# A nanobody interface on the strands of a catechol 2,3-dioxygenase

The starting design is a 118-residue nanobody that rests its CDR1 and CDR3 loops against β-strands of its target, a catechol 2,3-dioxygenase from Halobacteria. All structures and binding outcomes described here are computed predictions, and none comes from an assay.

Target sequence: MFTDLTHVTILVDDQDEALDYYTNTLGFETHDDVAFGDGMRWVTVAPSNSDRQLALVAADTPEKSDRVGSQAADHVAVVLETDDCVGDYERLREKGVVFHGEPAEEPWGISAVFEDLFGNVFNVVEPADFDESDELSA

Starting design: EVQLVESGGGLVQPGGSLRLSCTASGMGSLGNILGWYRQAPGNQRELAATITSRGTTKYADSVKGRFTISRDKNTVYLQMNSLKPEDTAVYYCHLSLNIPYVGDYDYWGQGTQVTVSS

Folding the sequences together gives this model.
């Protein structure tokens, strides 16, 4: 039986540019950056304290290059969980991250949508908290 | 980058002992197997011993009972006891590195000469 989802591929034009953006702009941490073979690198990033990784894979064919920024066409490619969606929105917007509108409040949490440097669409969600959303005595 | 830095080797009489060491770097958190291969003049390079990160060992039949491989994180050691003239070879540190989605890649040290002569 499958036991986990460990890696998801993000096609990139340049691994150094992508790594810099994902770490210094989006706030991911480098999980692996390993040179192997002639000029090839295994580059992965993850949220702090997470074992789930995005593999930043260099597009080495025209077909892959055409899909950089649009692996899921214009649909959300990755959903991220956060503990402070509004705070992330404000911080990331100040760093120039493109958001598709302001954070929206939903019954299941607070949600925002942004693009990475290539145009891949990410949904970041702060899940509804039982203690905060279900306080009957208040 | 992956790098392997070996030390040890030398000249020893039959029945003597030597200890090789090799430190591997540049593998990140990737799964790997460390080991030693050897190549005598005119022969193909062949396995002497390997050890996984979980401590599982494998030995060539010709060295079982005489050689002991051990590992401390990314440093591998080969303790060679009861050495025989037929153990004379260049010993190479070897790393098999697993790259997800791609497969396994092999890396080799520079080699160290072991000479067993009467």
């Amino acid at each position: 039986m499958f036991t986990d989802l460990t890696h998801v591929t993000i096609l990139v034009d340049d691994q150094d540019e992508a790594l810099d953006y994902y770490t210094n702009t989006l706030g991911f941490e480098t999980h692996d950056d390993v040179a192997f073979g002639d000029g090839m690198r295994w580059v992965t990033v993850a949220p702090s304290n997470s074992d789930r990784q995005l593999a930043l894979v260099a597009a080495d064919t025209p077909e892959k290059s055409d899909r950089v920024g649009s692996q899921a066409a214009d649909h959300v490619a990755v959903v991220l969980e956060t503990d402070d969606c509004v705070g992330d929105y404000e911080r990331l917007r100040e760093k120039g991250v493109v958001f598709h509108g302001e954070p929206a409040e939903e019954p299941w949490g607070i949600s925002a949508v942004f693009e990475d440097l290539f145009g891949n669409v990410f949904n970041v969600v702060e899940p509804a908290d039982f203690d905060e959303s279900d306080e009957l005595s208040a | 980058e992956v790098q392997l830095v070996e030390s040890g080797g030398g000249l020893v009489q039959p029945g003597g002992s030597l200890r090789l060491s090799c430190t591997a770097s540049g593998m990140g958190s990737l799964g790997n197997i460390l080991g030693w291969y050897r190549q005598a003049p005119g022969n193909q390079r062949e396995l002497a011993a390997t050890i996984t990160s979980r401590g599982t060992t494998k030995y060539a039949d010709s060295v079982k009972g005489r050689f002991t491989i051990s590992r401390d994180k990314n440093t591998v050691y080969l303790q060679m006891n009861s050495l025989k003239p037929e153990d004379t070879a260049v010993y190479y540190c070897h790393l098999s590195l697993n790259i997800p989605y791609v497969g396994d890649y092999d890396y080799w040290g520079q080699g160290t000469q072991v000479t067993v002569s009467s």

Numbering is sequential along each chain and follows no antibody scheme. In CDR1, S29 hydrogen-bonds to target D32 through both backbone and side chain, while L30 lies against target V34 and W42. In CDR3, I99 spans the target rings F36 and W42, with P100 and Y101 also on W42, and V102 and Y105 on F36. Target G37 meets binder Y105 and forms a backbone hydrogen bond with binder Y107. Each variant is made from, and compared with, the best design so far, called the reference.

## The loops around target F36 and W42

In the predictions, Y101V appears inconsequential for binding. The tyrosine leans on target W42, whereas the shorter valine finds no lasting partner, which suggests that this ring contact contributes little. The starting design remains the reference.

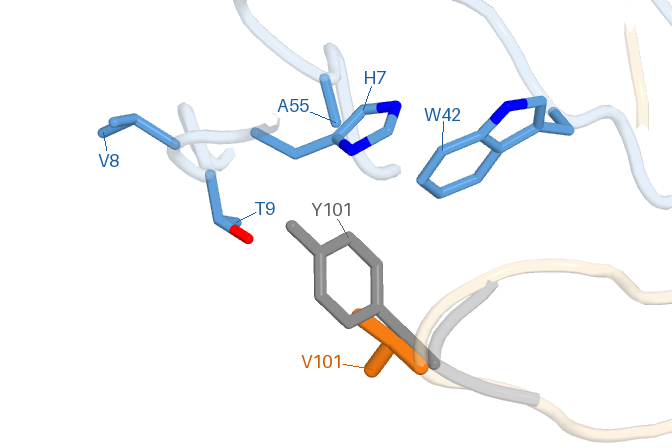
Y101V beside target H7, W42 and A55, with the old side chain gray, the new one orange and target residues blue. Throughout, dashed lines are the polar contacts of just the one model drawn; the description keeps to bonds found in a majority of the models.

The pair I99E and Y105R leaves the predicted hold on the target about as it was and is not adopted. Charged side chains replace two binder residues that cover target F36. The variant cannot be placed reliably, so its contacts do not explain this tolerance.

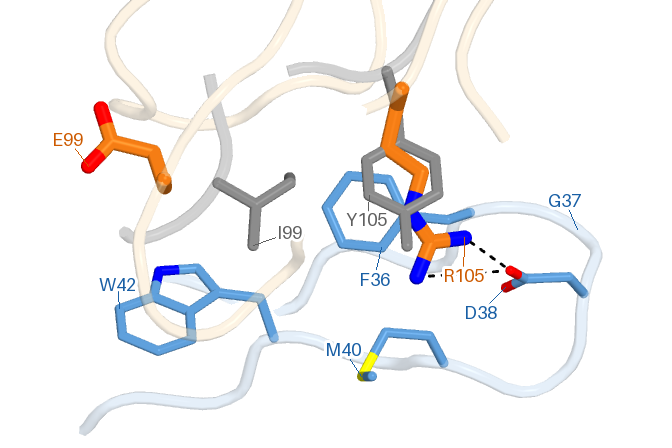
I99E and Y105R near target F36, G37 and W42.

With P100Y and Y105T, the modelled hold loosens. A rigid proline on target W42 becomes a bulky aromatic, and the ring over target F36 and G37 gives way to a small polar group. Lost loop rigidity or lost surface could be responsible, but the new geometry is uncertain.

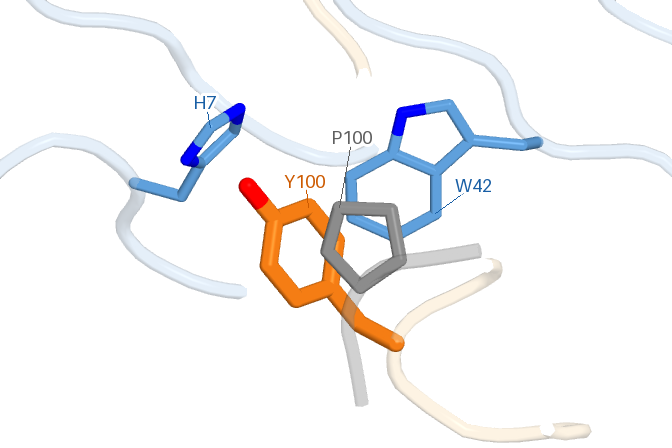
P100Y alongside target H7 and W42.

The combination of L30F and I99M appears detrimental to predicted binding. Both original side chains are branched aliphatics touching target W42, and both replacements remain hydrophobic. Shape may therefore matter as well as hydrophobicity, although no dependable structure confirms this.

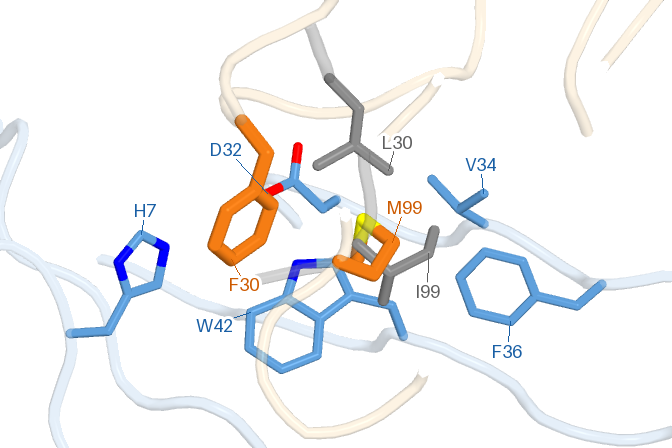
L30F and I99M among target V34, F36 and W42.

Together, L30I and Y101T leave the computed hold looser than that of the reference, with no settled binding mode. Since valine is tolerated at binder position 101, suspicion falls on isoleucine, whose branch near the backbone may fit target V34 and W42 less well. Threonine's polarity could also contribute.

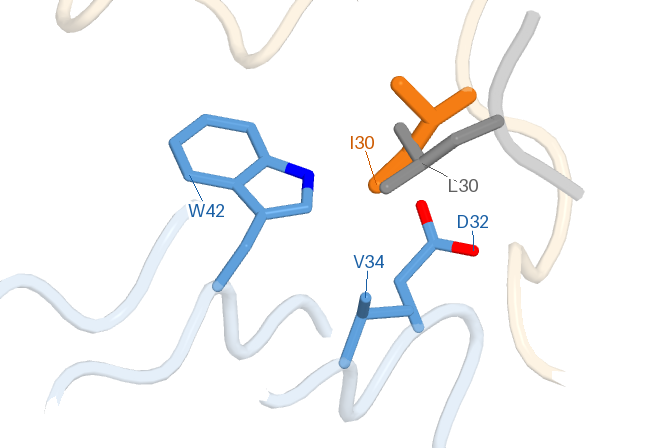
L30I next to target D32, V34 and W42.

With V102P, the predicted hold is essentially unchanged, and the reference stands. Proline gives up valine's steady contact with target F36, and binder Y105 slips off target G37. Neither contact seems critical to the starting design.

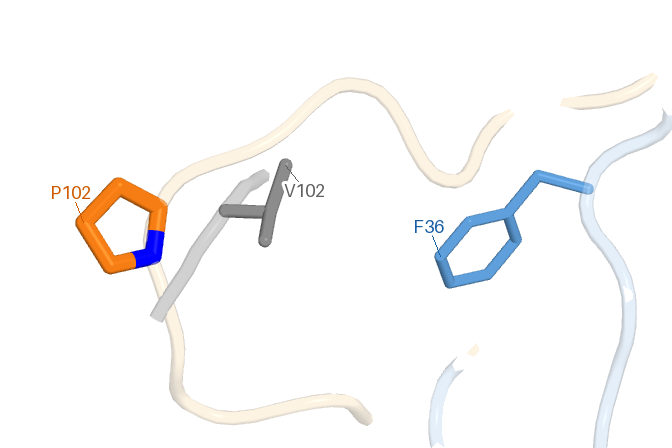
V102P beside target F36.

## CDR1 and CDR3 along target residues 32 to 37

The set G26S, G28S, L30R and P100R appears to impair modelled binding. In the reference, both glycines only graze the target near V34, while the leucine and proline rest on target W42. The variant's position is unresolved, but two arginines plausibly suit this nonpolar patch poorly, because burying a charge is costly.

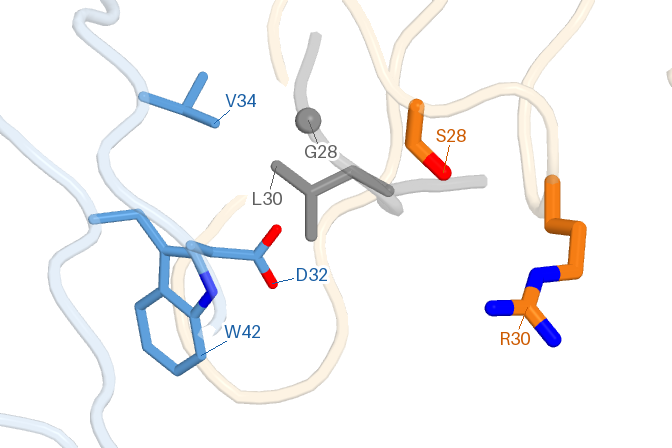
L30R and G28S near target D32, V34 and W42, with the variant overlaid on the reference pose.

Combining S29D, L30Y, V102I and Y107V leaves the expected hold looser. Aspartate puts a negative charge where serine bonds to the acidic target D32, and tyrosine adds bulk where leucine meets target V34 and W42. Repulsion and crowding are both possible, but the mutations are not separated and no trustworthy pose emerges.

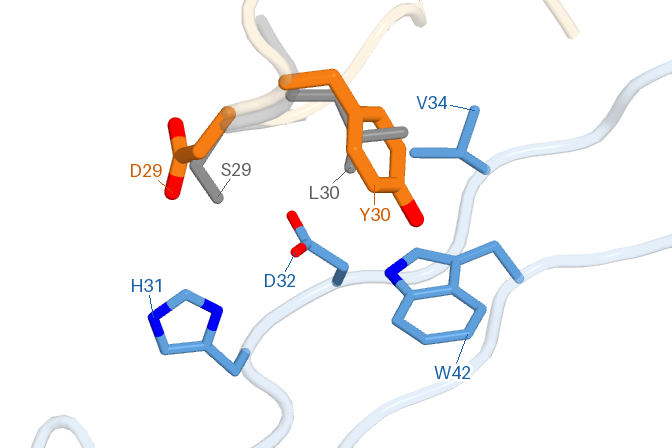
S29D and L30Y near target H31, D32, V34 and W42, superimposed on the reference pose.

## CDR3 around target F36 and M40

With V102Y, the predicted hold tightens greatly, and this variant becomes the reference. Valine touches only target F36, whereas tyrosine keeps that contact and extends to target M40. As the sole mutation, it takes the credit. Its broad ring probably covers the neighbouring phenylalanine and methionine in a way that neither valine nor proline can.

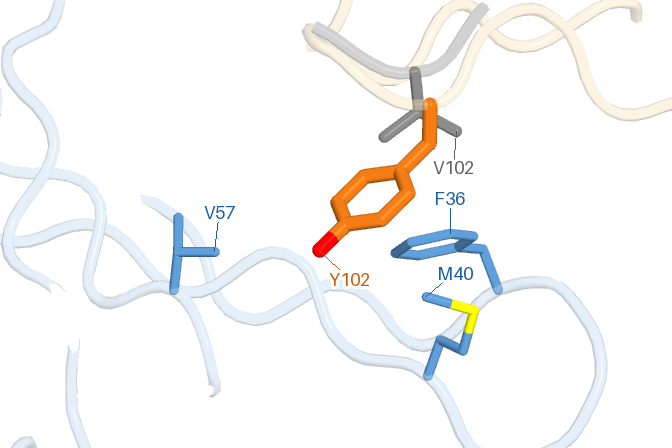
V102Y with target F36, M40 and V57.

The group S29I, Y102F, Y105W and Y107S appears severely detrimental to computed binding. Isoleucine cannot make serine's side-chain bond to target D32, phenylalanine removes the hydroxyl at binder position 102, and tryptophan enlarges the ring over target F36. Binder Y107 only skims the target in this reference. Without a reliable placement, the loss cannot be assigned to any one change.

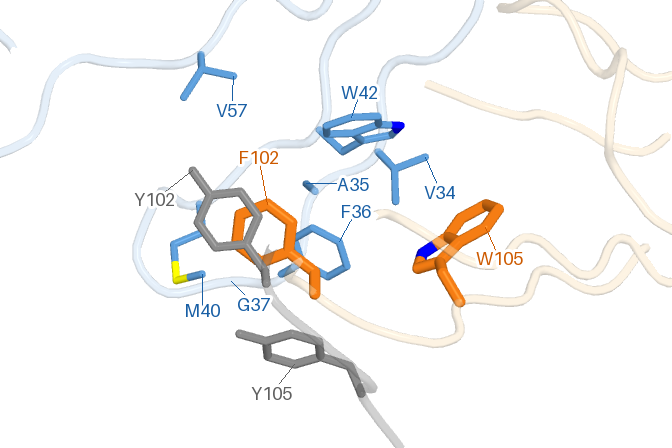
Y102F and Y105W around target F36, G37 and M40.

Introducing G28A, I99Y, P100A and Y102F leaves the modelled hold far looser and the pose undefined. Tyrosine may be too large for isoleucine's place against target F36 and W42, and alanine removes the proline's constraint on the loop. Y102F is shared with the preceding variant, but it is never tested alone, so the hydroxyl's importance remains open.

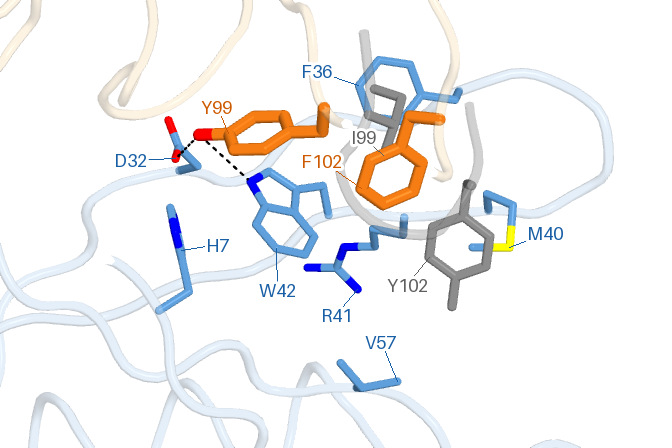
I99Y and Y102F facing target F36, M40 and W42.

## The surfaces at target H7 and H31

With I99V and Y101F, the computed hold tightens, and both mutations enter the reference. The smaller valine preserves the contacts with target F36 and W42. Binder Y101, which in the outgoing reference hydrogen-bonds to target K64, becomes a phenylalanine lying against target H7 and W42. Binder Y102 now also reaches W42. Closer nonpolar packing seems to outweigh the lost bond, though the two mutations cannot be credited separately.

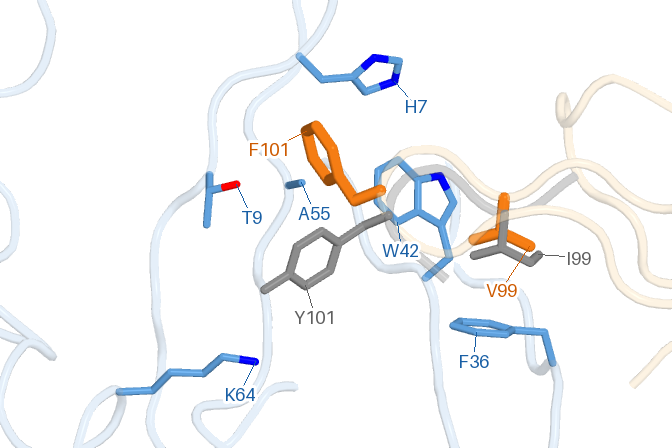
I99V and Y101F with target H7, F36, W42 and K64.

The set G28E, S29P, F101I and Y102G appears highly damaging to predicted binding. Glycine removes the entire side chain that covers target F36, M40 and W42, and isoleucine replaces the ring at target H7. Proline lacks both the hydroxyl and the backbone NH that serine can offer target D32, while glutamate brings a like charge nearby. These remain inferences, since the variant has no well-defined placement.

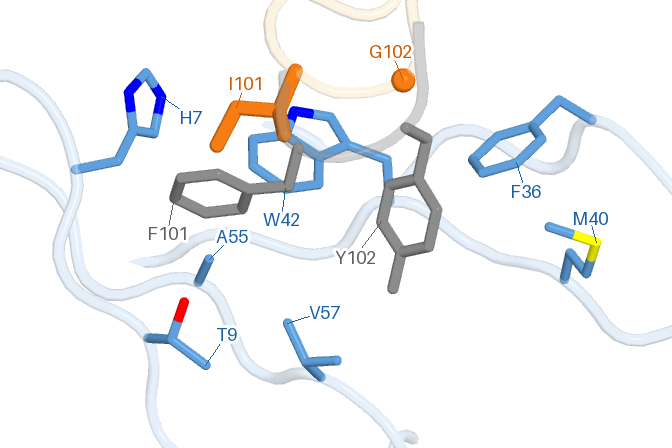
F101I and Y102G opposite target H7, F36, M40 and W42.

Jointly, S29H, K58N, F101M and D104L leave the predicted hold tighter, and all are carried into the new reference. Histidine retains the bonds to target D32, adds one to the backbone of target H31, and nestles against both residues. The flexible methionine keeps target H7 and W42 and reaches A55, while binder P100 also gains contact with H7. Binder positions 58 and 104 have no persistent target partner before or after, so positions 29 and 101 are the likelier contributors.

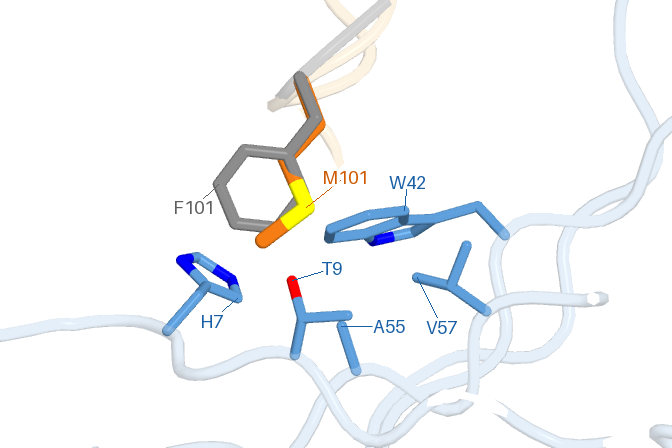
F101M amid target H7, W42 and A55.

With H29S and M101L, the modelled hold loosens. Serine still bonds to target D32 but loses H31, and the branched leucine touches target W42 without reaching H7 or A55. This supports a role for the wider contacts of histidine and methionine, without showing which matters more.

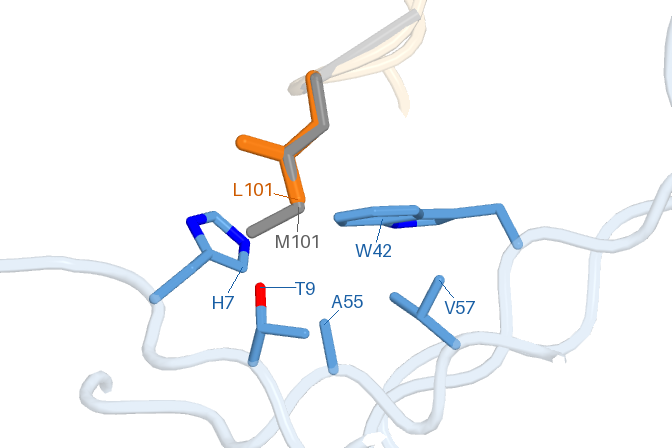
M101L near target H7, W42 and A55.

## CDR3 beside target V34 and F36

The combination of L97Y, V99L, P100D and Y102M appears strongly detrimental to expected binding. It enlarges two side chains near target F36, places a charge where proline meets target H7 and W42, and removes the ring that reaches target M40. Any of these could disturb the nonpolar cluster, and the complex is too uncertain to distinguish among them.

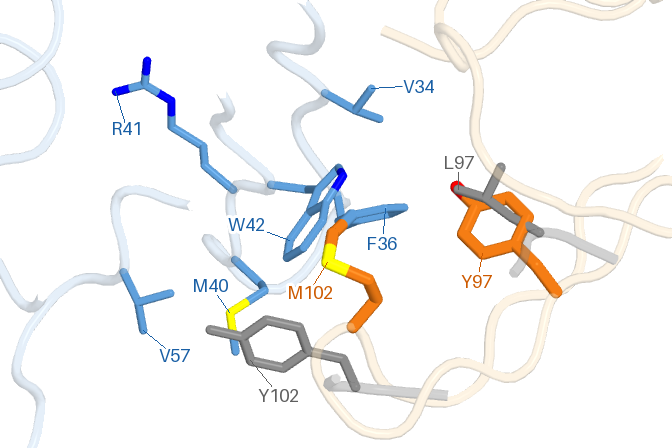
L97Y and Y102M by target V34, F36, M40 and W42.

On its own, L97A leaves the predicted hold looser than that of the reference. Leucine merely brushes target V34 and F36, and alanine makes no stable contact. The effect also spreads: binder Y105 loses target G37, and the hydrogen bond from binder Y107 shifts from the backbone of G37 to that of F36. Leucine may thus help position the rest of CDR3.

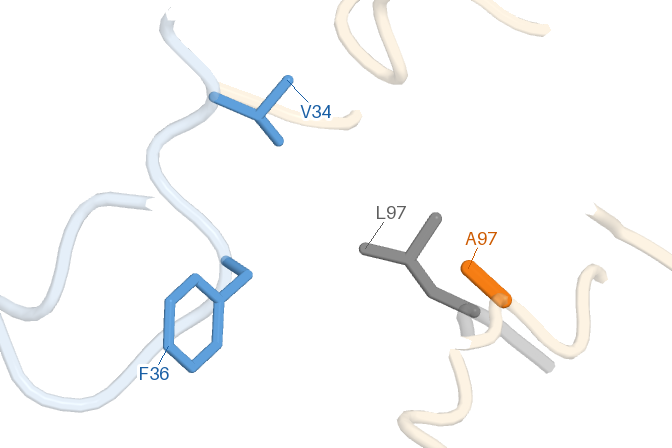
L97A adjacent to target V34 and F36.

## The interface as a whole

The best design overall carries S29H, K58N, I99V, Y101M, V102Y and D104L relative to the start. It is predicted to bind far better than the starting design, and its interface is modelled with moderate confidence.

Final design: EVQLVESGGGLVQPGGSLRLSCTASGMGHLGNILGWYRQAPGNQRELAATITSRGTTNYADSVKGRFTISRDKNTVYLQMNSLKPEDTAVYYCHLSLNVPMYGLYDYWGQGTQVTVSS

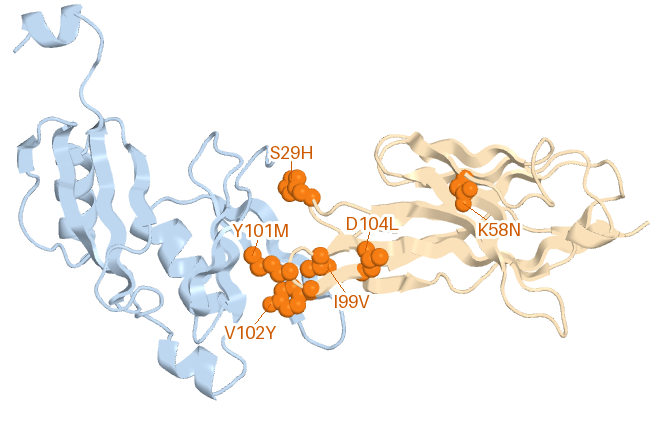
The final complex, with the target pale blue, the binder pale orange and side chains that differ from the start as orange spheres.

The predictions favor a binder that covers target F36 and W42 with closely fitted, largely nonpolar side chains. The clearest preference is for tyrosine at binder position 102, where it also reaches target M40. Evidence from combined mutations supports a compact aliphatic at 99, methionine at 101 extending to target H7 and A55, and histidine at 29 bonding to target H31 and D32. Binder L97 is best retained, apparently as support for the loop that sets Y105 and Y107 against target G37.

Every variant that replaces binder L30 or P100 is predicted to bind less well, although always alongside other mutations. With the same caveat, the predictions disfavor charge at those two positions, an aromatic at 99, loss of the tyrosine at 102, and a side chain at 29 that cannot donate a hydrogen bond to target D32.